# Design review: an antibody Fv against a YdhG-like protein

The target is a YdhG-like domain-containing protein from Actinomycetes.

Target sequence: MGDVDKILEKGGALTRQVHELLLELFPDAVLTADDENIGYGTTTGYKGLKFTVAPFSGYVRLGIAGGAALDDPANLMQGTGKVHRHLKVRSAGQLADPALRDLLAAALE

Starting Fv, with each chain numbered sequentially: VH: QVQLQQWGAGLLKPSETLSLTCAVYGGSFSGYLWSWIRQPPGKGLEWIGEIDQSGSTNYNPSLKSRVTMSVDTSKNQFSLKVSSVTAADTAVYFCARFDLIYDRMDVWGKGTTVTVSS VL: QSVLTQPPSASGTPGQRVSISCSGSSSLGGLPGVWWYQQLPGTAPKLLIFDFDQRPSGVPDRFSGSKSGTSASLAISGLRSEDEADYYCAALDPSIDARVFGTGTKVTVL

Predicted complex (target, then binder):
């Protein structure tokens, strides 16, 4: 069983729903995993990374590479870094928000 | 597992330049910020600054005029210089890695004690 | 320049809950993240909490973090003798683009 599958199993339904949304928007994603994260990128390395997904108690952390440079009119993102941002997905209802899809699509450009 | 090993001269006279080096083992140098933090005896932690793979730096404003950091990506090393030291620069100096994905300082060196004689 | 203030000490007996506050000026009140570090005697700091309330892999769930306005708290439940250490909060001060550590709290297990 691959390391991606281990994270999806640990994270349950909400983590799988975020994963499936990302694959819908980024079907050619090259997937990677460590002990905590699924990575979604154009390559297996940091340089091509676009998103990360990690399950936490009470939410899924959805990382957005380069998010600091993106417009975020709905104020969905958090983070203190100079380059990357993240958001916390606490329910499936958040995945239906068109502002979230717009943000994720913009990160892929 | 990623480990940081640090070294440098531990005993200095006032006005000398402190110079420390930190080497990165077992992991990528790219994708992180590389930091120096110090702790005077019996006191708290003070952030000195950080540097990325390209050599771009950000320094604590209170130290900025005396601090220079550099990287050598071919050796996976980064370095700290603090000029014009005084007894106030006596501290344990730590290098650390800041993970840009998680926004956290997750790996620390063991520290180097630097003493500036009075 | 911003200061993160912590109580200088806190204590408890084994099994008790100990809480440590971290507070800053109003310029830190909306910060996107606060970190907590444990420093055992003679060692480097170890990350306990990031992003106010998140635990890295390997940190026991008896350590927890929280946020309220310009302050943050670390709680240690089920206090153990091995928890006797110094604890530091940290934040990014966006007004000076610098990382700031708190003044530190020595936790004593009685």
């Amino acid at each position: 069983m691959g390391d991606v599958d281990k994270i999806l199993e640990k994270g349950g339904a909400l983590t799988r729903q975020v994963h499936e949304l990302l694959l819908e928007l980024f079907p050619d994603a090259v997937l990677t995993a460590d002990d905590e994260n699924i990575g979604y990128g154009t390559t297996t390395g940091y340089k091509g990374l676009k998103f990360t997904v990690a399950p936490f108690s009470g939410y899924v952390r959805l990382g957005i590479a380069g998010g600091a440079a993106l417009d975020d009119p709905a104020n969905l993102m958090q983070g203190t870094g100079k380059v990357h941002r993240h958001l916390k997905v606490r329910s499936a209802g958040q995945l239906a928000d068109p502002a979230l899809r717009d943000l994720l699509a913009a990160a892929l450009e | 597992q990623v480990q940081l090993q640090q070294w440098g001269a531990g005993l200095l006279k006032p006005s000398e330049t402190l110079s420390l080096t930190c080497a990165v083992y077992g992991g990528s140098f790219s994708g992180y910020l590389w930091s120096w933090i110090r702790q005077p005896p019996g006191k708290g932690l003070e952030w000195i600054g950080e540097i990325d793979q390209s050599g771009s730096t950000n320094y604590n404003p209170s130290l900025k005029s005396r601090v220079t950091m550099s990287v050598d990506t071919s050796k996976n090393q980064f370095s700290l210089k603090v000029s014009s030291v005084t007894a106030a620069d006596t501290a344990v100096y730590f290098c650390a890695r800041f993970d840009l994905i998680y926004d956290r300082m997750d790996v620390w060196g063991k520290g180097t004690t630097v003493t500036v004689s009075s | 320049q911003s200061v993160l203030t912590q109580p200088p000490s806190a204590s408890g007996t084994p099994g008790q809950r100990v809480s440590i506050s971290c507070s800053g000026s109003s310029s830190l009140g909306g910060l996107p993240g606060v970190w907590w570090y444990q420093q055992l005697p003679g060692t480097a700091p170890k990350l306990l909490i990031f992003d106010f309330d998140q635990r890295p892999s390997g940190v026991p769930d008896r350590f927890s973090g929280s946020k309220s306005g310009t302050s943050a708290s670390l709680a240690i439940s089920g206090l153990r003798s091995e928890d006797e250490a110094d604890y530091y909060c940290a934040a990014l001060d966006p007004s000076i683009d610098a990382r700031v550590f708190g003044t530190g709290t020595k936790v004593t297990v009685l």

All structures and binding effects described here are predicted by computation, and none has been measured.

## Step 1: H:R104H

H:R104H, in CDR-H3 of the heavy chain, comes out behind the starting design in the prediction. Histidine is shorter than arginine and mostly uncharged, but neither Fv is placed reliably on the target, so contacts cannot explain the result. The starting design remains the template, the best design so far and the basis for the next edit.

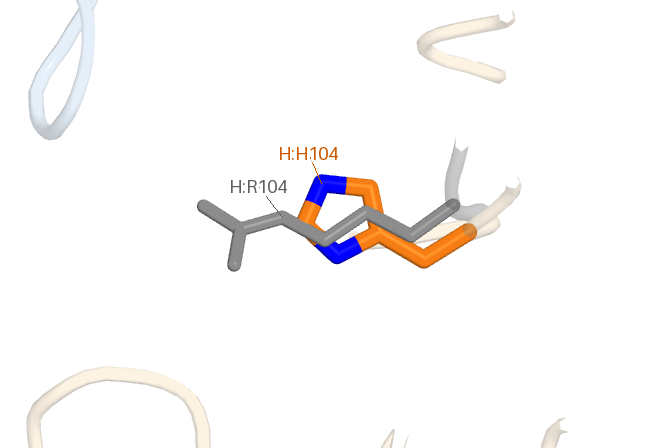
H:R104H, with the old binder overlaid on the new pose and the old side chain gray, the new one orange; target residues, blue in other close-ups, are too distant to appear. Each close-up shows one of several predicted models, with close polar atoms joined by dashes; a bond that most other predictions lack is treated as absent in the text.

## Step 2: H:Y102E

Predicted binding is reduced by H:Y102E. An aromatic ring in CDR-H3 gives way to a negative charge, and the binding mode stays uncertain.

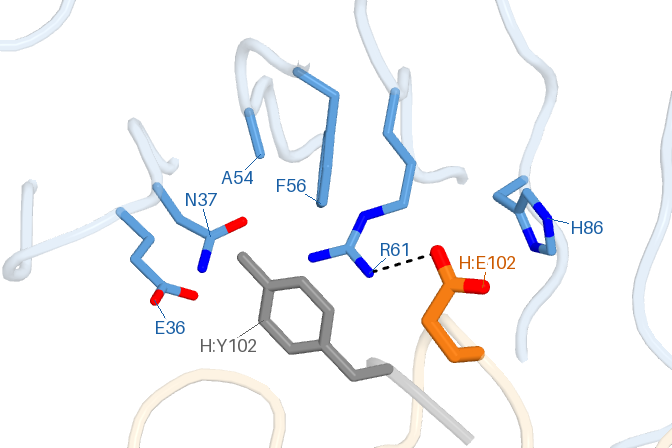
H:Y102E near target E36, N37, F56 and R61.

## Step 3: H:D103Y

H:D103Y is predicted to be deleterious. This opposite exchange, acid to aromatic at the next loop position, also yields no dependable model of the complex.

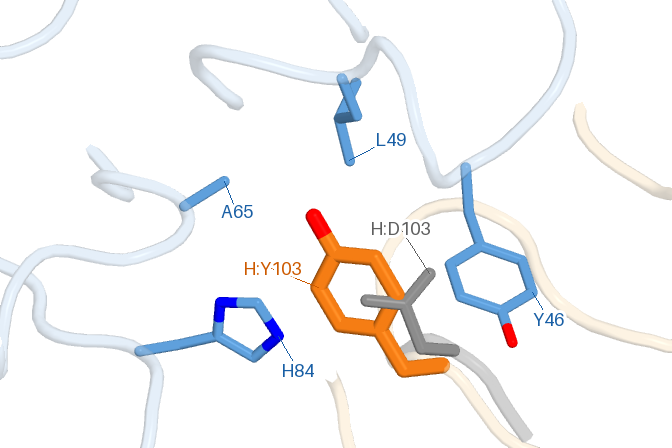
H:D103Y with target Y46, L49, A65 and H84, the old binder overlaid on the new pose.

## Step 4: L:D51H

In the light chain, L:D51H lowers predicted affinity. CDR-L2 loses a negative charge, but the docking is too uncertain to identify a lost partner.

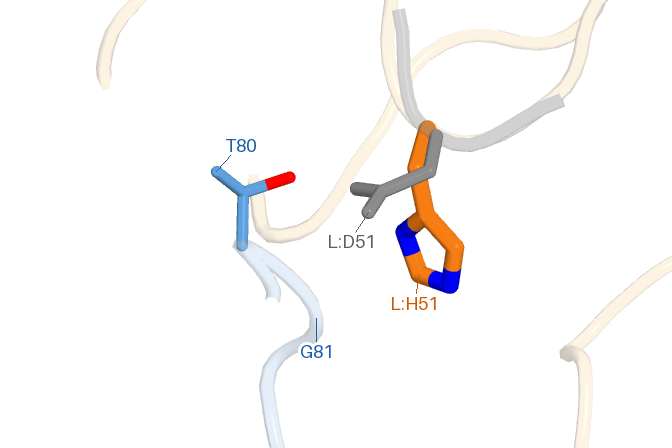
L:D51H with target T80 and G81, the old binder overlaid on the new pose.

## Step 5: H:N58E

H:N58E falls behind the template in the prediction. A neutral amide in CDR-H2 becomes a longer, acidic side chain, with no trustworthy contacts to show why this hurts.

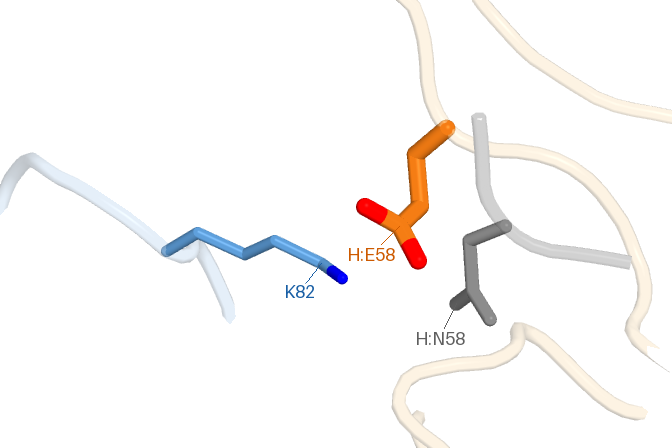
H:N58E beside target K82.

## Step 6: H:I101Y

With H:I101Y, predicted binding is reduced. A branched aliphatic residue in CDR-H3 becomes a bulkier aromatic one, and the Fv's position remains unresolved.

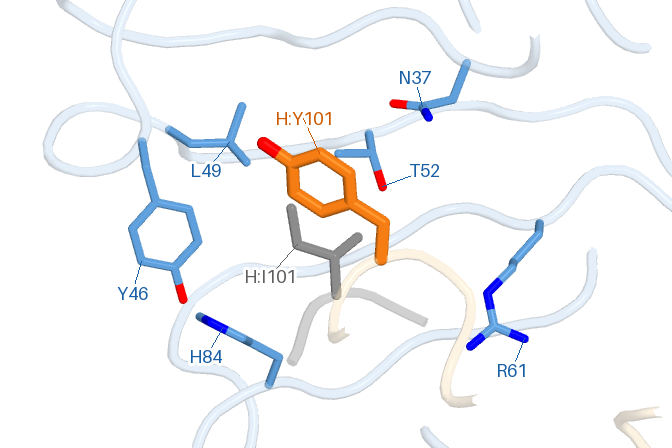
H:I101Y among target Y46, L49, R61 and H84.

## Step 7: H:D103Q

Predicted affinity is lower with H:D103Q. Glutamine and tyrosine both remove the charge here, which suggests that the acid matters, though no reliable structure backs this up. The template is still the starting design.

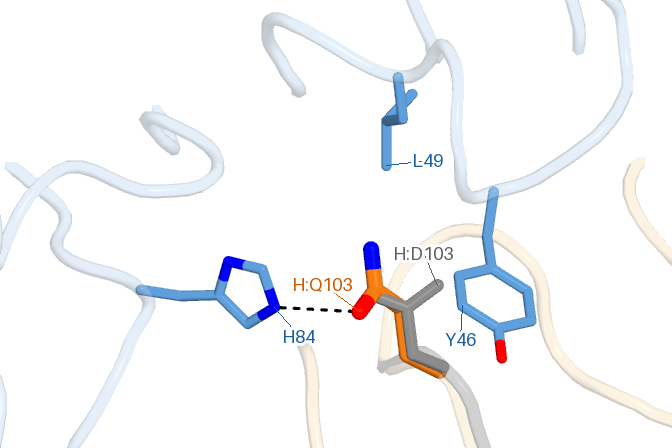
H:D103Q with target Y46, L49 and H84, the old binder overlaid on the new pose.

## Step 8: H:S30E

H:S30E comes out ahead in the prediction and enters the template. The complex is now modelled with confidence, with this CDR-H1 glutamate resting against Y46 in a target helix. Its longer side chain may reach the ring better than serine does, although the uncertain starting pose prevents a direct comparison.

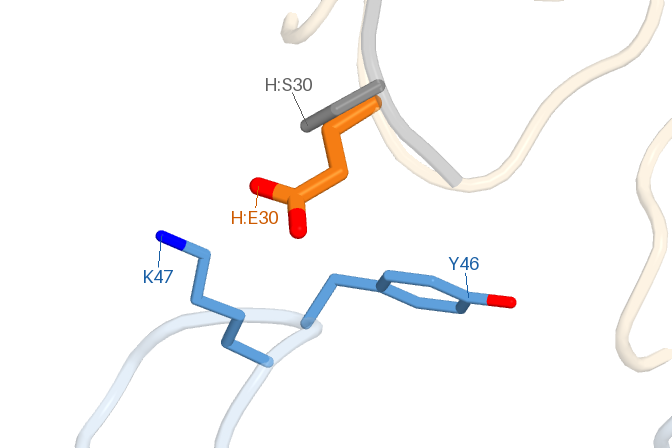
H:S30E beside target Y46 and K47.

## Step 9: H:D103Q

Repeated on the new template, H:D103Q is predicted to be strongly deleterious. The aspartate only grazes target G79, T80 and G81, yet with glutamine the whole pose becomes uncertain again. Such light contacts do not explain the loss, but every replacement tried here is consistent with a need for negative charge.

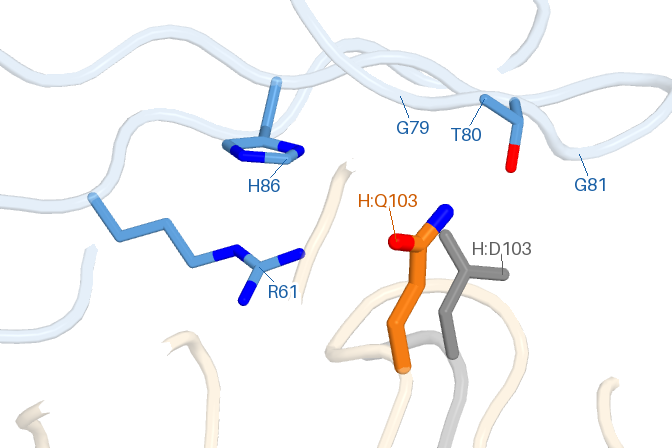
H:D103Q near target R61, G79, T80 and G81.

## Step 10: H:I101L

H:I101L leaves predicted binding essentially unchanged. Both isomers lie against target L49 and form a backbone hydrogen bond to target R61. Leucine also reaches target Y46 and H84, while H:Y102 loses its packing against target F56. These changes may cancel out, and the template keeps isoleucine.

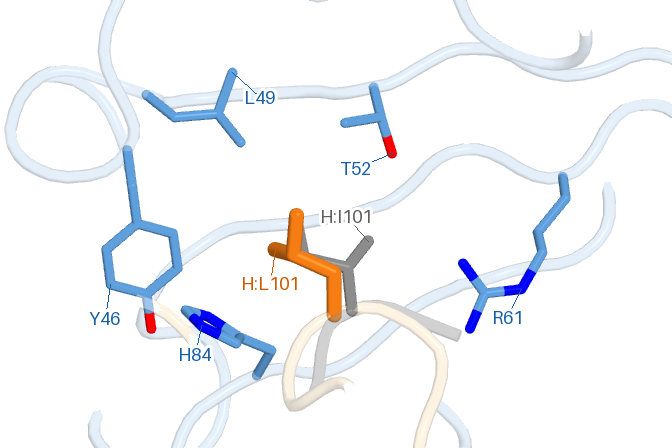
H:I101L among target Y46, L49, R61 and H84.

## Step 11: H:Y102R

Predicted affinity is much higher with H:Y102R, which is carried forward. Tyrosine hydrogen-bonds to target N37 and sits against N37, F56 and R61. Arginine instead forms salt bridges with target D34 and D35 and lies along E36.

Matching this acidic loop with a positive charge probably outweighs the loss of the ring contacts and of the backbone hydrogen bond from H:I101 to target R61. That reading also fits the setback with glutamate in step 2.

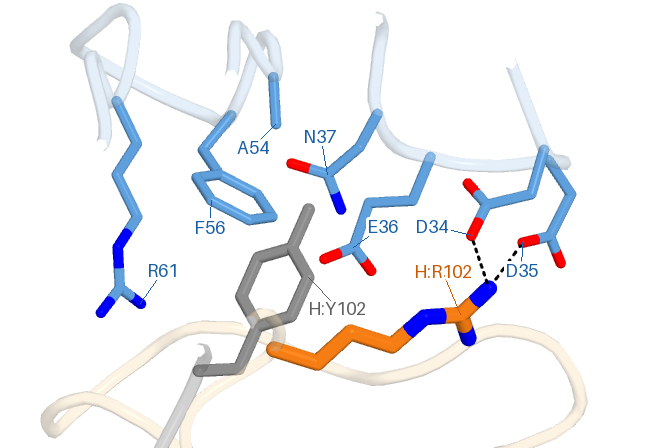
H:Y102R with target D34, D35, E36, N37, F56 and R61.

## Step 12: H:G31W

H:G31W comes out far behind in the prediction. The CDR-H1 glycine only brushes target Y46, whereas tryptophan meets target L49, A65 and H84. Other contacts appear too, including a salt bridge from H:R102 to target E36 and the backbone bond from H:I101 to target R61.

However, H:E30 no longer packs against target Y46, nor H:I101 against target L49. The bulky ring may displace contacts worth more than those it adds.

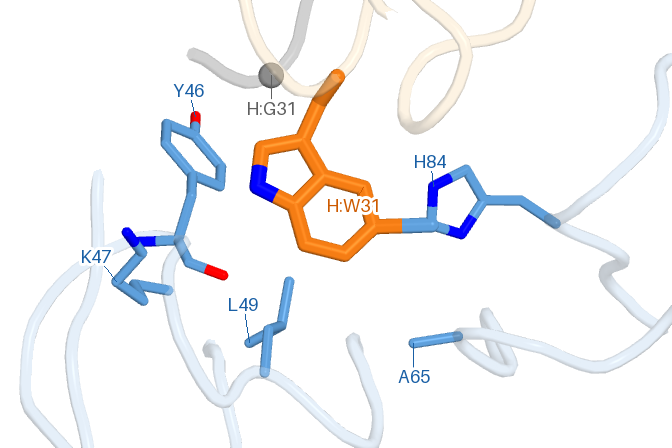
H:G31W among target Y46, L49, A65 and H84.

## Step 13: H:R102M

H:R102M reduces predicted binding. The salt bridges to target D34 and D35 disappear, and methionine settles against target F56 and R61, with a backbone hydrogen bond to the latter. The pose shifts, and L:Q54 takes over the hydrogen bond to target Y59 from L:D51 while losing its own to the backbone of target S57. Methionine is also long and flexible, so arginine's advantage probably lies in its charge.

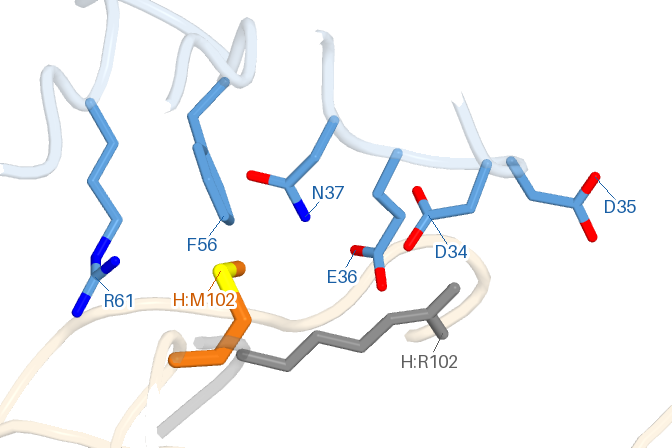
H:R102M with target D34, D35, E36, F56 and R61.

## Step 14: H:E30F

H:E30F is predicted to be deleterious. Phenylalanine leans on target K47 in place of Y46, and H:R104 comes close to the similarly charged target R61. Either the changed packing or the repulsion could contribute.

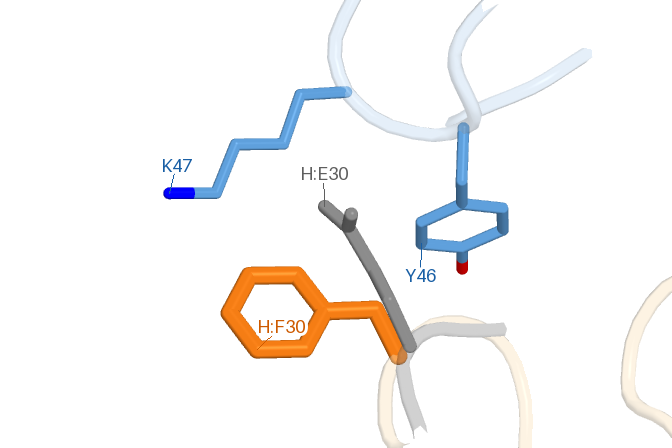
H:E30F beside target Y46 and K47.

## Step 15: H:R104Y

With H:R104Y, predicted affinity is much lower. Arginine forms a salt bridge with target E36, which tyrosine hardly reaches. H:R102 picks up a bridge to E36, while L:Q54 loses its packing against target F56. Together with step 1, this suggests that H:104 needs a positive charge of its own.

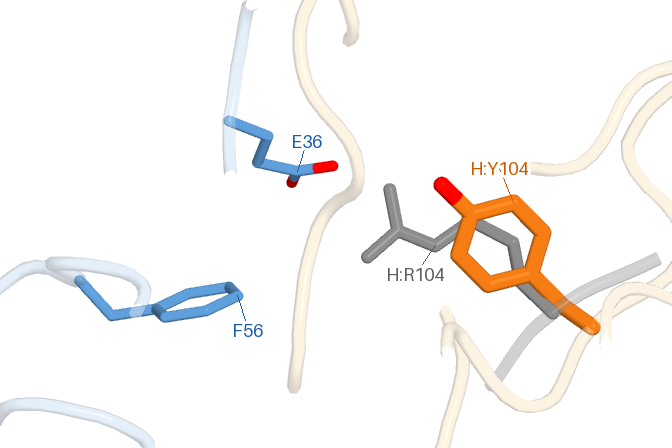
H:R104Y near target E36 and F56.

## Step 16: H:L100Y

H:L100Y sharply reduces predicted binding. This CDR-H3 leucine makes only glancing contact with target Y46 and H84, while tyrosine presses against target V83 and H84. Meanwhile H:I101 loses its packing against target L49, and H:R104 nears the positive target R61. The larger ring plausibly disturbs the seating of the loop.

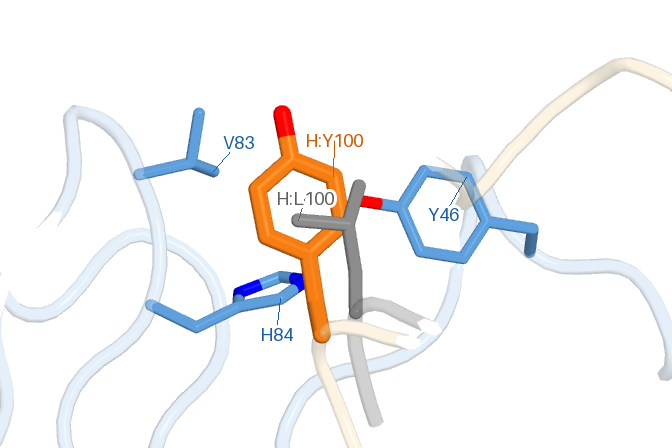
H:L100Y with target Y46, V83 and H84.

## Step 17: H:G31R

H:G31R is predicted to be beneficial and joins the template. Where glycine scarcely meets target Y46, arginine lies against the ring and forms a salt bridge with target D34. L:Q54 also gains packing against target S57. Unlike tryptophan, the flexible, positive side chain seems able to reach the acidic loop without dislodging its neighbours.

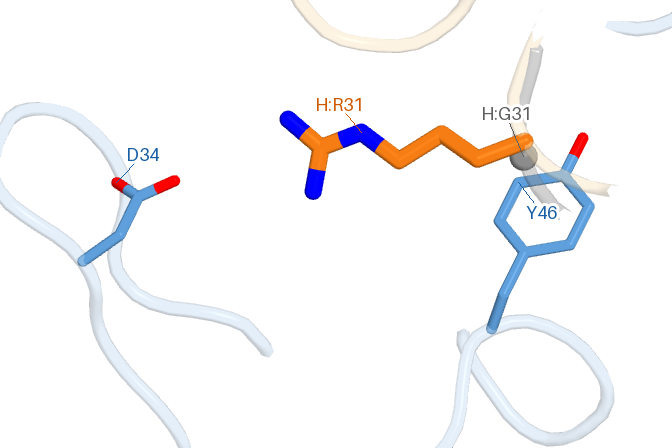
H:G31R with target D34 and Y46.

## Step 18: H:E30F

Tried again beside H:R31, H:E30F comes out far behind in the prediction. Both glutamate and phenylalanine contact target Y46, and H:R102 even gains a backbone hydrogen bond to target R61, so the contacts leave the loss unexplained. Glutamate stays.

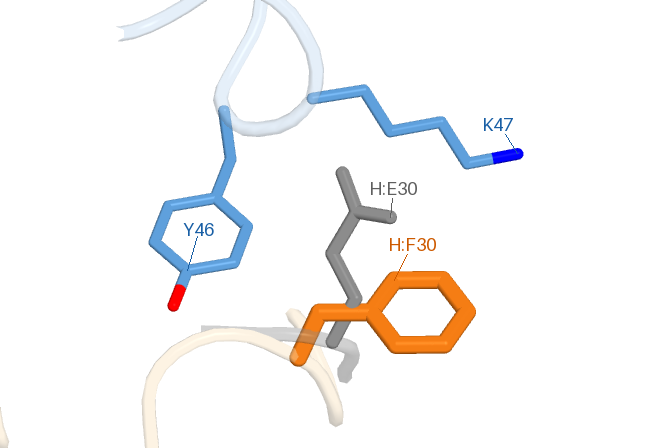
H:E30F near target Y46 and K47.

## The final design and what the predictions favor

The best design is H:S30E+H:G31R+H:Y102R, which has a confidently modelled interface and comes out far ahead of the start in the prediction.

Final sequence: VH: QVQLQQWGAGLLKPSETLSLTCAVYGGSFERYLWSWIRQPPGKGLEWIGEIDQSGSTNYNPSLKSRVTMSVDTSKNQFSLKVSSVTAADTAVYFCARFDLIRDRMDVWGKGTTVTVSS VL: QSVLTQPPSASGTPGQRVSISCSGSSSLGGLPGVWWYQQLPGTAPKLLIFDFDQRPSGVPDRFSGSKSGTSASLAISGLRSEDEADYYCAALDPSIDARVFGTGTKVTVL

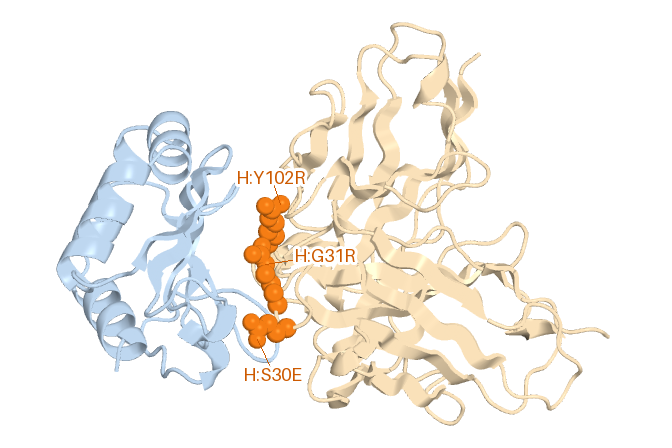
The whole final complex, with the target pale blue, the binder pale orange and the side chains of H:S30E+H:G31R+H:Y102R as orange spheres.

The predictions favor long, positive side chains facing the target's acidic loop: H:R102 pairs with D34 and D35, H:R31 with D34, and H:R104 with E36. Beside target Y46 and L49, they favor glutamate at H:30 and an aliphatic residue at H:101, where isoleucine and leucine fare alike. Aspartate is preferred at H:103, perhaps because it can bridge to target R61, as it does in the final model.

H:N58 hydrogen-bonds to target K82, and L:D51 engages target Y59 and K88. Each is preferred to its one tested replacement, though those comparisons involve uncertain poses. The remaining light-chain contacts are untested: L:F50 against target F56, L:Q54 against target F56, S57 and Y59, and L:P32 and L:L92 against target T80.

The predictions argue against removing the charges from H:102 through H:104, and against large aromatics at H:30, H:31, H:100 and, less certainly, H:101. New packing does not ensure better predicted binding here, particularly when it pulls H:I101 away from target L49.